The target is a bacterial HMA domain-containing protein: MKPFISLLTSLLLFAVSPGWAGAPQVVEIEVTGMTCPFCVYGTEKKLNKLQGVESADVSLKNKRARIFMKQGKSADLKAIRKAIVDAGFTPGEVIFQPDGSAK

The starting binder is a nanobody, numbered sequentially along its chain: DVQLVESGGGVVQPGGSLRLSCVASGYNVKDAQQGWYRQAPGKEREKVAHITRSGLTLYADSAKGRFTISRDESKNTVYLQMNSLRPEDTAAYYCRAINFDLRRQYWGQGTLVTVSS

In silico complex, binder last:
């Protein structure tokens, strides 16, 4: 009457907390044609409402949009560019996109 | 080190108000985005509101018209004013900061809000 119980302890190794999953994906993309602070609000609003976007920041000084994706979501560059165009501005090159964009 | 410390949670009756505070240290709140998130028992954490570096405020549909996010740069503090509270607002509320220049995010430890008759 002696079941083999010693196999059970290794199960704990894979209960890793969500916090270690690394930083969510960040995309930085150049935006031209933004010349006033009010233009920033319109662009930010459209970007922040995209599917999978956690938050977005538009810098008039740096002429770029910076998009922080929700955990486990990948950036949709077509949707990001469309949002910038719909705000009335010109999307440029992707400047930074870790994971999946670098070689 | 960056640290976010929430306060202002408590027990309140339906229709009541609470003001949550998130005191930041290790960075200036003007340099990052901050947001409020909540997690009710048995549910996933959800965004309630956030404020961008430019000052744009955005709200979840469940919070619009009732909650207001703001920040006070002189106190390095972010607020969530919660009005017209309902039992379904009962949750742990968490402050979050996202620093786009450093590509980092930070969480507070949470403060409990209970809306109960």
């Amino acid at each position: 009457m002696k079941p083999f119980i010693s196999l059970l302890t290794s199960l704990l190794l894979f209960a890793v907390s969500p916090g270690w999953a690394g930083a969510p994906q960040v995309v930085e993309i150049e935006v031209t044609g933004m010349t006033c602070p009010f233009c920033v609000y319109g662009t930010e609003k459209k970007l922040n409402k995209l599917q999978g976007v956690e938050s977005a920041d538009v810098s008039l000084k740096n002429k770029r949009a910076r998009i922080f994706m929700k955990q486990g979501k990948s950036a949709d560059l077509k949707a990001i560019r469309k949002a910038i165009v719909d705000a009335g501005f010109t999307p440029g090159e992707v400047i930074f996109q870790p994971d999946g964009s670098a070689k | 080190d960056v640290q976010l410390v929430e306060s202002g949670g408590g027990v309140v009756q339906p229709g009541g108000s609470l003001r949550l505070s998130c005191v930041a240290s290790g960075y200036n709140v003007k340099d990052a985005q901050q947001g409020w998130y909540r997690q009710a028992p048995g549910k996933e954490r959800e965004k309630v509101a956030h404020i961008t570096r430019s000052g744009l405020t955005l709200y979840a549909d469940s919070a619009k018209g009732r909650f207001t996010i703001s920040r006070d740069e002189s106190k390095n503090t972010v607020y969530l004013q919660m009005n017209s509270l309902r039992p379904e607002d009962t949750a742990a509320y968490y402050c979050r900061a996202i620093n786009f220049d450093l590509r980092r995010q930070y969480w507070g430890q949470g403060t409990l809000v209970t809306v109960s008759s």

Nothing here was measured; all structures and effects on binding are computed.

The first variant puts serine in place of Arg53 and phenylalanine in place of Leu56, both in the binder's CDR2, and leucine in place of Phe100 in CDR3. Here the mutations sharply lower predicted binding. In the baseline, the best design so far, Arg53 forms a salt bridge with target Asp57. Leu56 rests on the target's helical Tyr41, Glu44 and Lys45, and Phe100 covers its strand residues Ala56, Asp57, Arg66 and Phe68. The variant has no reliable pose, so blame cannot be apportioned.

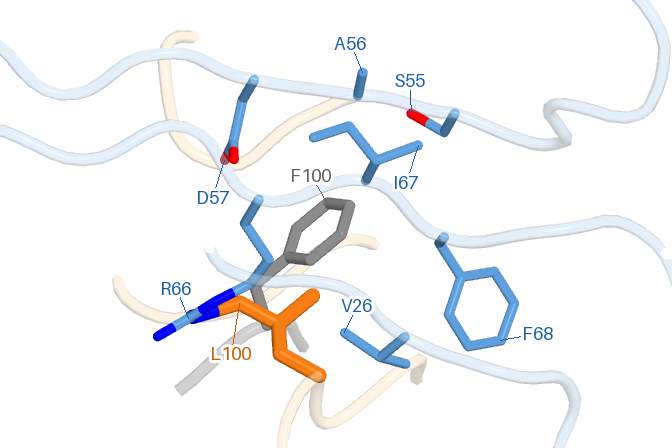
Leucine in place of Phe100 near target Asp57, Arg66 and Phe68, with the old side chain gray, the new one orange and target residues blue. These views use one predicted model apiece and draw its polar contacts as dashes; the text counts only contacts that most of the models share.

With aspartate in place of Ser54, lysine in place of Leu58, lysine in place of Arg96 and asparagine in place of Asp101, the likely result is a large loss in affinity. No dependable complex emerges. Ser54 had hydrogen-bonded to target Tyr41 and Glu44, and Leu58 had touched Asn48. In CDR3, Arg96 and Asp101 had formed salt bridges with target Glu54 and Arg66. An aspartate beside Glu44 may be repelled, though this is not tested separately.

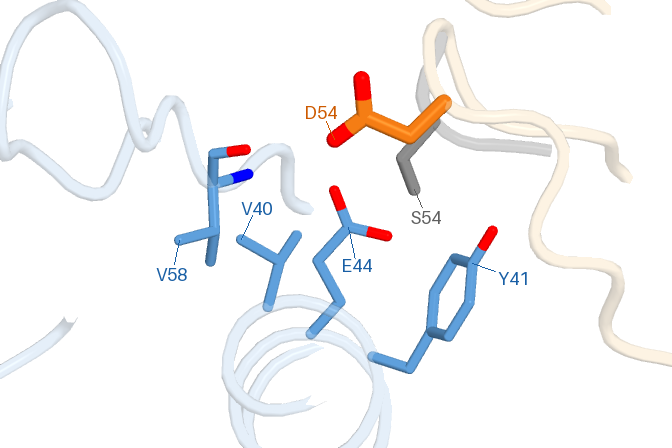
Aspartate in place of Ser54, laid onto the baseline pose near target Tyr41 and Glu44.

There is reason to expect that asparagine in place of Gln33, tryptophan in place of Phe100 and glutamate in place of Asp101 make binding much stronger. In CDR1, the shorter amide keeps the hydrogen bonds to target Ser55 and the Ala56 backbone. Tryptophan retains the phenylalanine's contacts and extends to Ser55 and Ile67, while Glu101 gives up the salt bridge to Arg66. The binder's Arg53 also gains a hydrogen bond to the target's Val58 backbone. The broader ring is a plausible source of the gain, but no mutation is isolated. All three enter the baseline.

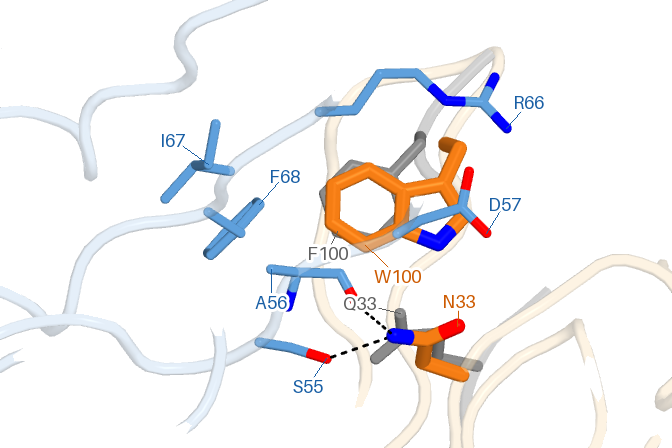
Tryptophan in place of Phe100 and asparagine in place of Gln33, with target Ser55 to Asp57 and Arg66 to Phe68.

What glutamine in place of Arg53 does to predicted binding is weaken it greatly. The arginine lay against target Asp57, paired with its charge and bonded to the Val58 backbone, despite the like charge of nearby Arg66. With glutamine the model cannot settle on a pose. This single mutation suggests that the contact around Asp57 matters and that glutamine is a poor substitute for making it.

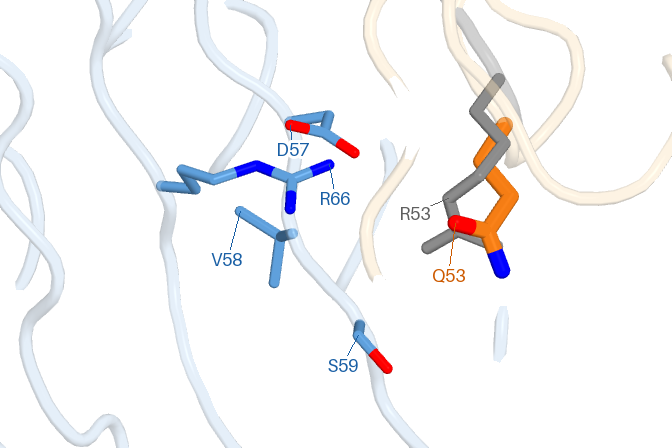
Glutamine in place of Arg53, near target Asp57, Val58 and Arg66.

Here serine in place of Asn33, serine in place of Arg53 and aspartate in place of Ser54 lower computed binding steeply. The original residues bonded to target Ser55 and Ala56, to Asp57 and Val58, and to Tyr41 and Glu44, respectively. The variant has no trustworthy pose, perhaps because polar anchors on both strand and helix are disturbed at once.

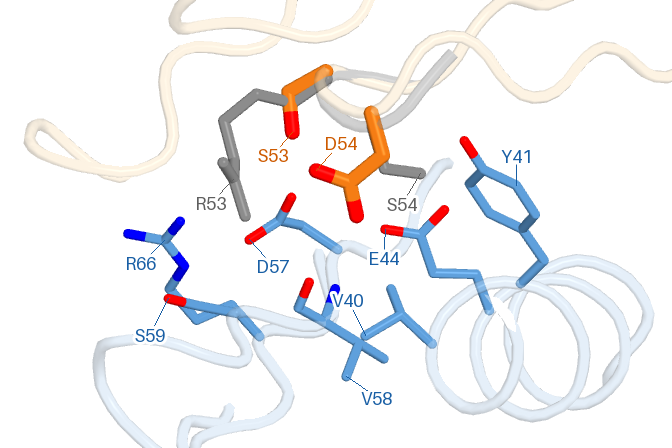
Aspartate in place of Ser54 and serine in place of Arg53, laid onto the baseline pose near target Tyr41, Glu44 and Asp57.

For tyrosine in place of Asn33, phenylalanine in place of Ser54, glutamine in place of Arg96 and threonine in place of Ile98, the forecast is a heavy loss in affinity. Two small hydrogen-bonding residues become bulky rings, the charge facing target Glu54 disappears, and the side chain on target Phe68 becomes more polar. Any of these could contribute, and no convincing complex is available to distinguish them.

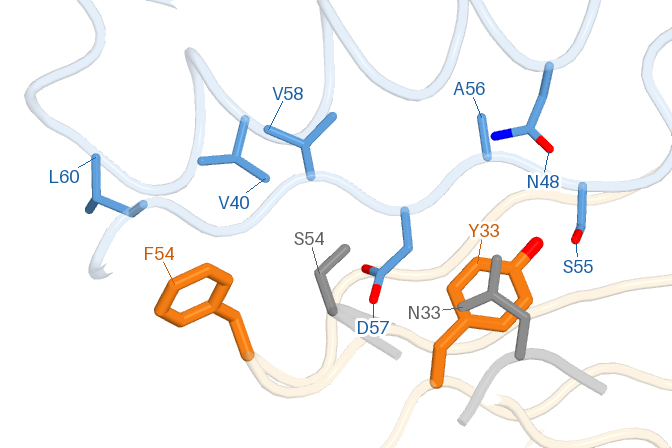
Phenylalanine in place of Ser54 and tyrosine in place of Asn33, with target Val40, Ser55, Ala56 and Asp57.

There is reason to expect that tyrosine in place of Arg53, alanine in place of Arg96 and aspartate in place of Arg104 make binding far weaker. The first two remove the salt-bridge partners of target Asp57 and Glu54, whereas Arg104 only grazed Phe68. The pose becomes uncertain, plausibly because neither acid finds a suitable new partner.

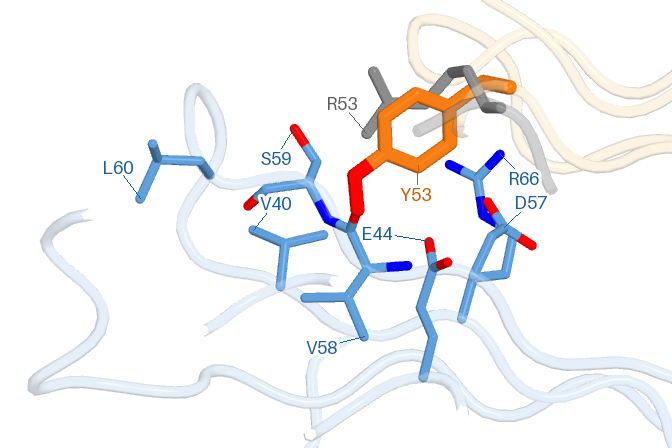
Tyrosine in place of Arg53, near target Glu44, Asp57 and Arg66.

What isoleucine in place of Thr52, asparagine in place of Ser54, valine in place of Ile98 and methionine in place of Arg104 do to modelled binding is weaken it severely. Thr52 and Ser54 both offered hydroxyls to target Glu44, a role isoleucine cannot fill. Valine also shortens the side chain that lay on target Phe68, near the light touch of Arg104. Without a reliable pose, these remain only candidate causes.

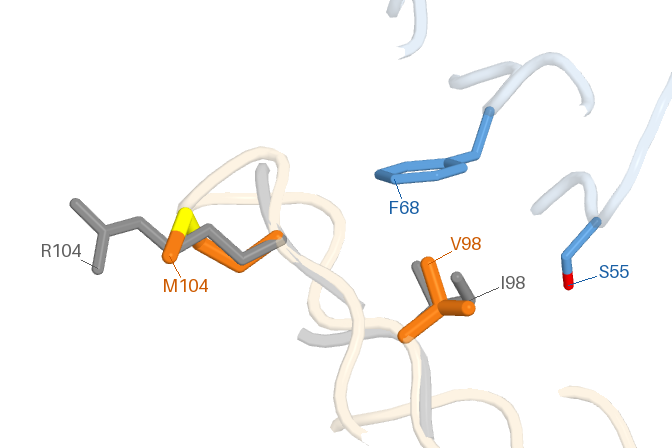
Valine in place of Ile98 and methionine in place of Arg104, laid onto the baseline pose near target Ser55 and Phe68.

Here phenylalanine in place of Leu58, isoleucine in place of Trp100, phenylalanine in place of Arg103 and serine in place of Gln105 lower predicted binding substantially. Ile100 makes no lasting contact where tryptophan spanned the target's strands. Phe103 lies on target Val26 and Glu28 but cannot keep the arginine's salt bridge to Glu28. Phe58 extends from target Asn48 to Lys49, and Ser105 only brushes Phe68. The new contacts apparently cannot repay the loss of the broad ring and the charge pair.

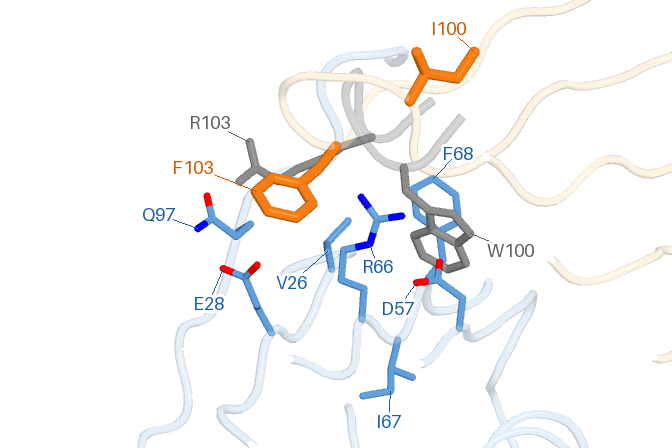
Phenylalanine in place of Arg103 and isoleucine in place of Trp100, with target Val26, Glu28, Arg66 and Phe68.

Serine in place of His50, leucine in place of Ser54 and asparagine in place of Leu56 probably bring a large loss in affinity. His50 had touched target Asn48 and bonded to Ser55, Ser54 had bonded to Tyr41 and Glu44, and Leu56 had rested on Glu44 and Lys45. The model finds no secure pose. Exchanging polar and nonpolar character at positions 54 and 56 may spoil the fit of CDR2 to the helix.

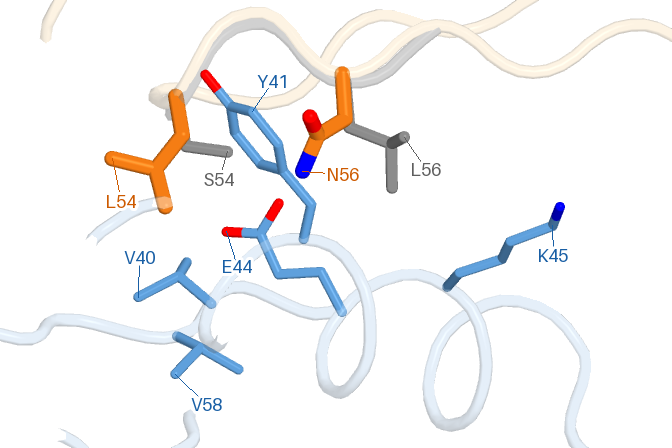
Leucine in place of Ser54 and asparagine in place of Leu56, laid onto the baseline pose near target Tyr41, Glu44 and Lys45.

There is reason to expect that leucine in place of Asn33, asparagine in place of Thr52 and leucine in place of Arg96 make binding much weaker. Leu33 touches target Asp57 but loses the hydrogen bonds to Ser55 and Ala56, and Leu96 loses the salt bridge to Glu54. Asn52 still bonds to target Glu44. The binder shifts, and its framework Arg45 pairs with Glu54 instead. Nonpolar side chains seem ill suited to this polar stretch of strand.

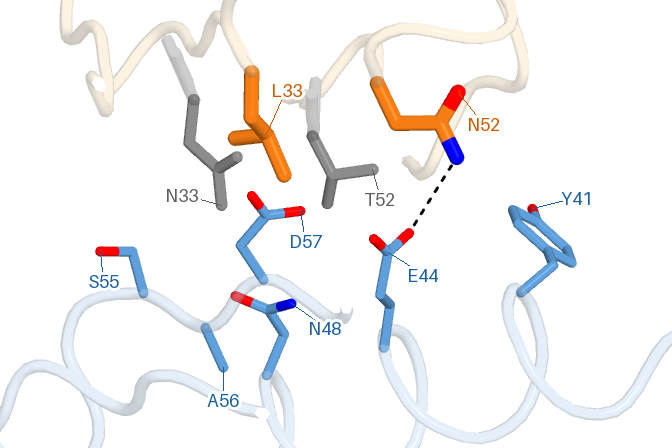
Leucine in place of Asn33 and asparagine in place of Thr52, with target Glu44, Ser55, Ala56 and Asp57.

What serine in place of Gln105 does to predicted binding, on its own, is strengthen it. Both residues sit in CDR3 against target Phe68, so the contacts do not explain the gain. The same mutation appeared earlier in a much poorer variant, which shows how companions can mask a useful change. Ser105 joins the baseline.

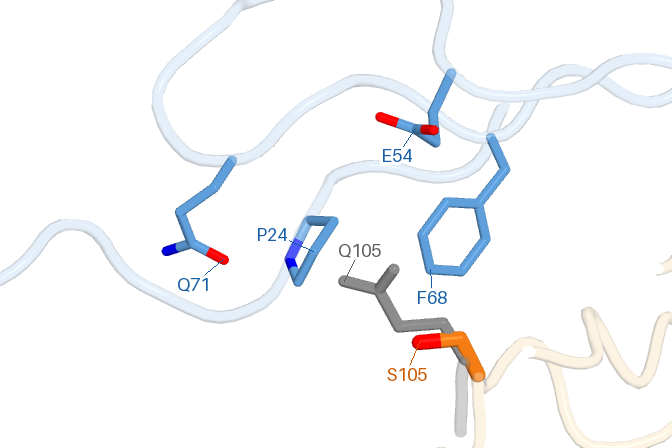
Serine in place of Gln105, beside target Phe68.

Here glutamine in place of Arg103 sharply lowers computed binding. Glutamine preserves the packing on target Val26 and Phe96 but loses the salt bridge to Glu28. Since the packing survives, the charge pair is the likeliest thing that made arginine valuable.

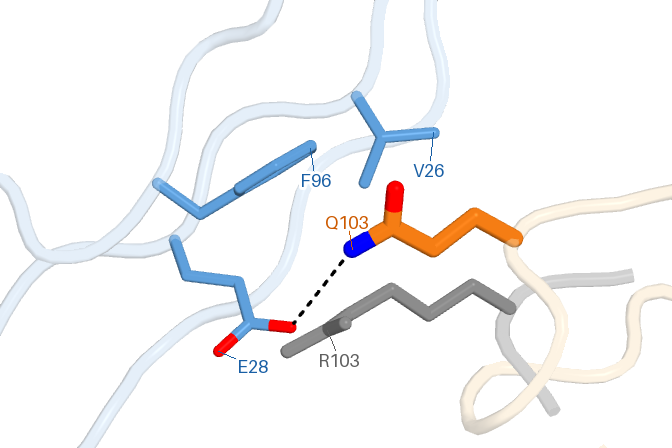
Glutamine in place of Arg103, with target Val26, Glu28 and Phe96.

Glutamate in place of Leu58 probably makes no real difference to affinity. Leucine lay against target Asn48, while glutamate only skims Asn48 and Lys45 and forms no salt bridge. This CDR2 contact appears dispensable, and the baseline stays unchanged.

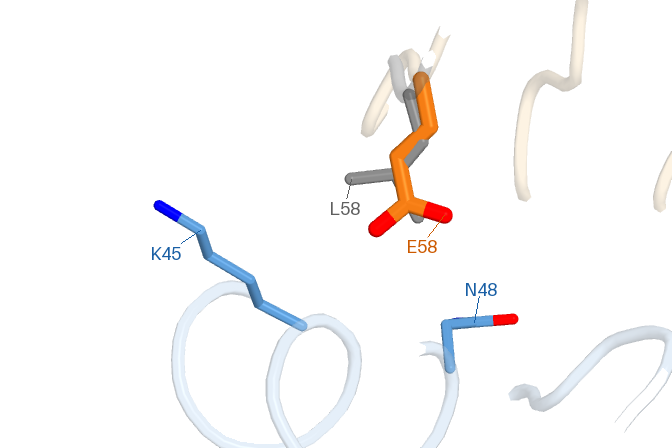
Glutamate in place of Leu58, near target Lys45 and Asn48.

There is reason to expect that phenylalanine in place of Leu56 makes binding weaker. Leucine packed against target Glu44 and Lys45, but the ring meets only Lys45. Its neighbours suffer too: Arg53 loses its bond to the target's Val58 backbone, Ser54 its packing on Tyr41, and Leu58 its contact with Asn48. The rigid ring may keep CDR2 from seating closely.

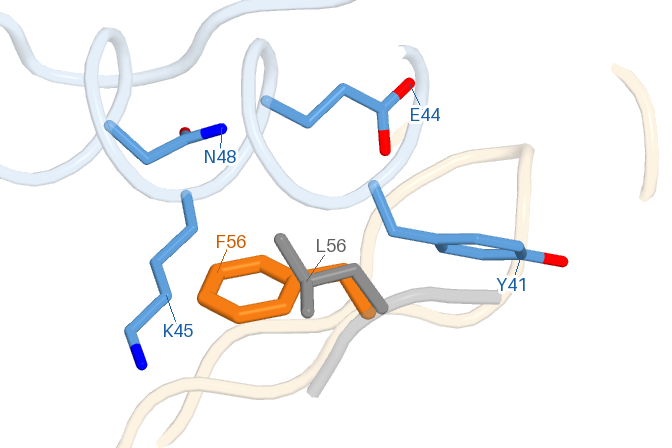
Phenylalanine in place of Leu56, with target Tyr41, Glu44, Lys45 and Asn48.

What serine in place of Asn28, histidine in place of Gln34, threonine in place of Arg53 and glutamate in place of Leu58 do to predicted binding is strengthen it. The two CDR1 positions make no steady target contact before or after, and Glu58 again only skims the helix. Thr53 replaces the salt bridge with a hydrogen bond and packing on target Asp57, and no longer puts a positive charge near Arg66. Trp100 also gains a hydrogen bond to Asp57. Position 53 can therefore do without a charge in this setting, although threonine cannot be credited alone. All four mutations are kept.

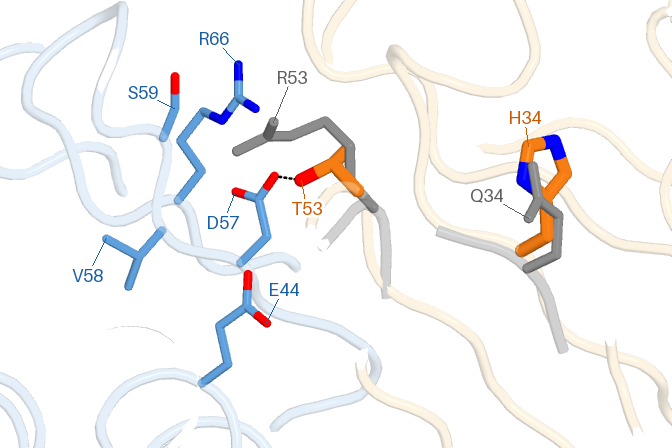
Threonine in place of Arg53 and histidine in place of Gln34, with target Glu44, Asp57 and Arg66.

Here methionine in place of Arg104 keeps predicted binding about steady. Either side chain makes only glancing contact with target Phe68, which may be why the charge matters little. The baseline retains arginine.

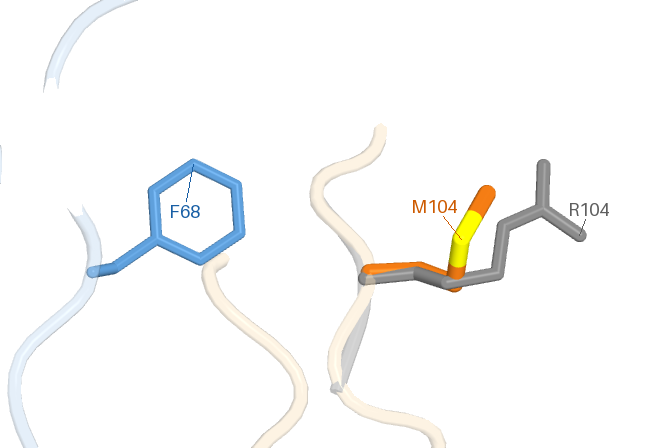
Methionine in place of Arg104, near target Phe68.

The best design carries Ser28, Asn33, His34, Thr53, Glu58, Trp100, Glu101 and Ser105, and is predicted to bind far better than the starting nanobody, through a confidently modelled interface. Its sequence is: DVQLVESGGGVVQPGGSLRLSCVASGYSVKDANHGWYRQAPGKEREKVAHITTSGLTEYADSAKGRFTISRDESKNTVYLQMNSLRPEDTAAYYCRAINWELRRSYWGQGTLVTVSS

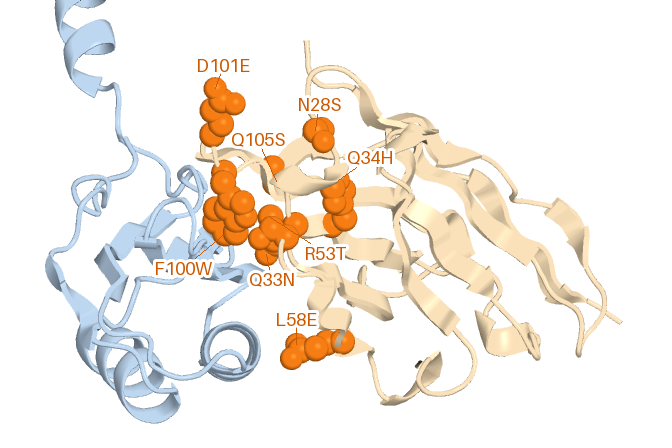
The final complex, with the target pale blue, the binder pale orange and side chains that differ from the start as orange spheres.

On the target's strands, the predictions favor a broad aromatic at binder position 100, where tryptophan covers Ser55 to Asp57 and Arg66 to Phe68. The binder's Ile98 and Ser105 add packing on Phe68. Polar partners surround this patch: arginine at 103 for target Glu28, a small amide at 33 for Ser55 and the Ala56 backbone, and histidine at 50 for Ser55. Target Glu54 is met by Arg96 together with framework Tyr37 and Lys47. Position 53 should engage Asp57, as arginine does and as threonine does in the best design.

On the helix, the favored designs keep small hydroxyl residues at binder positions 52 and 54 for target Glu44, with leucine at 56 against Tyr41, Glu44 and Lys45. Position 58 tolerates glutamate, and 104 tolerates methionine. The clearest things to avoid are glutamine at 53 or 103 and phenylalanine at 56, each unfavorable alone. The predictions also discourage replacing Ser54 or Arg96, or putting an aliphatic residue at 100, though that evidence comes only from combined mutations.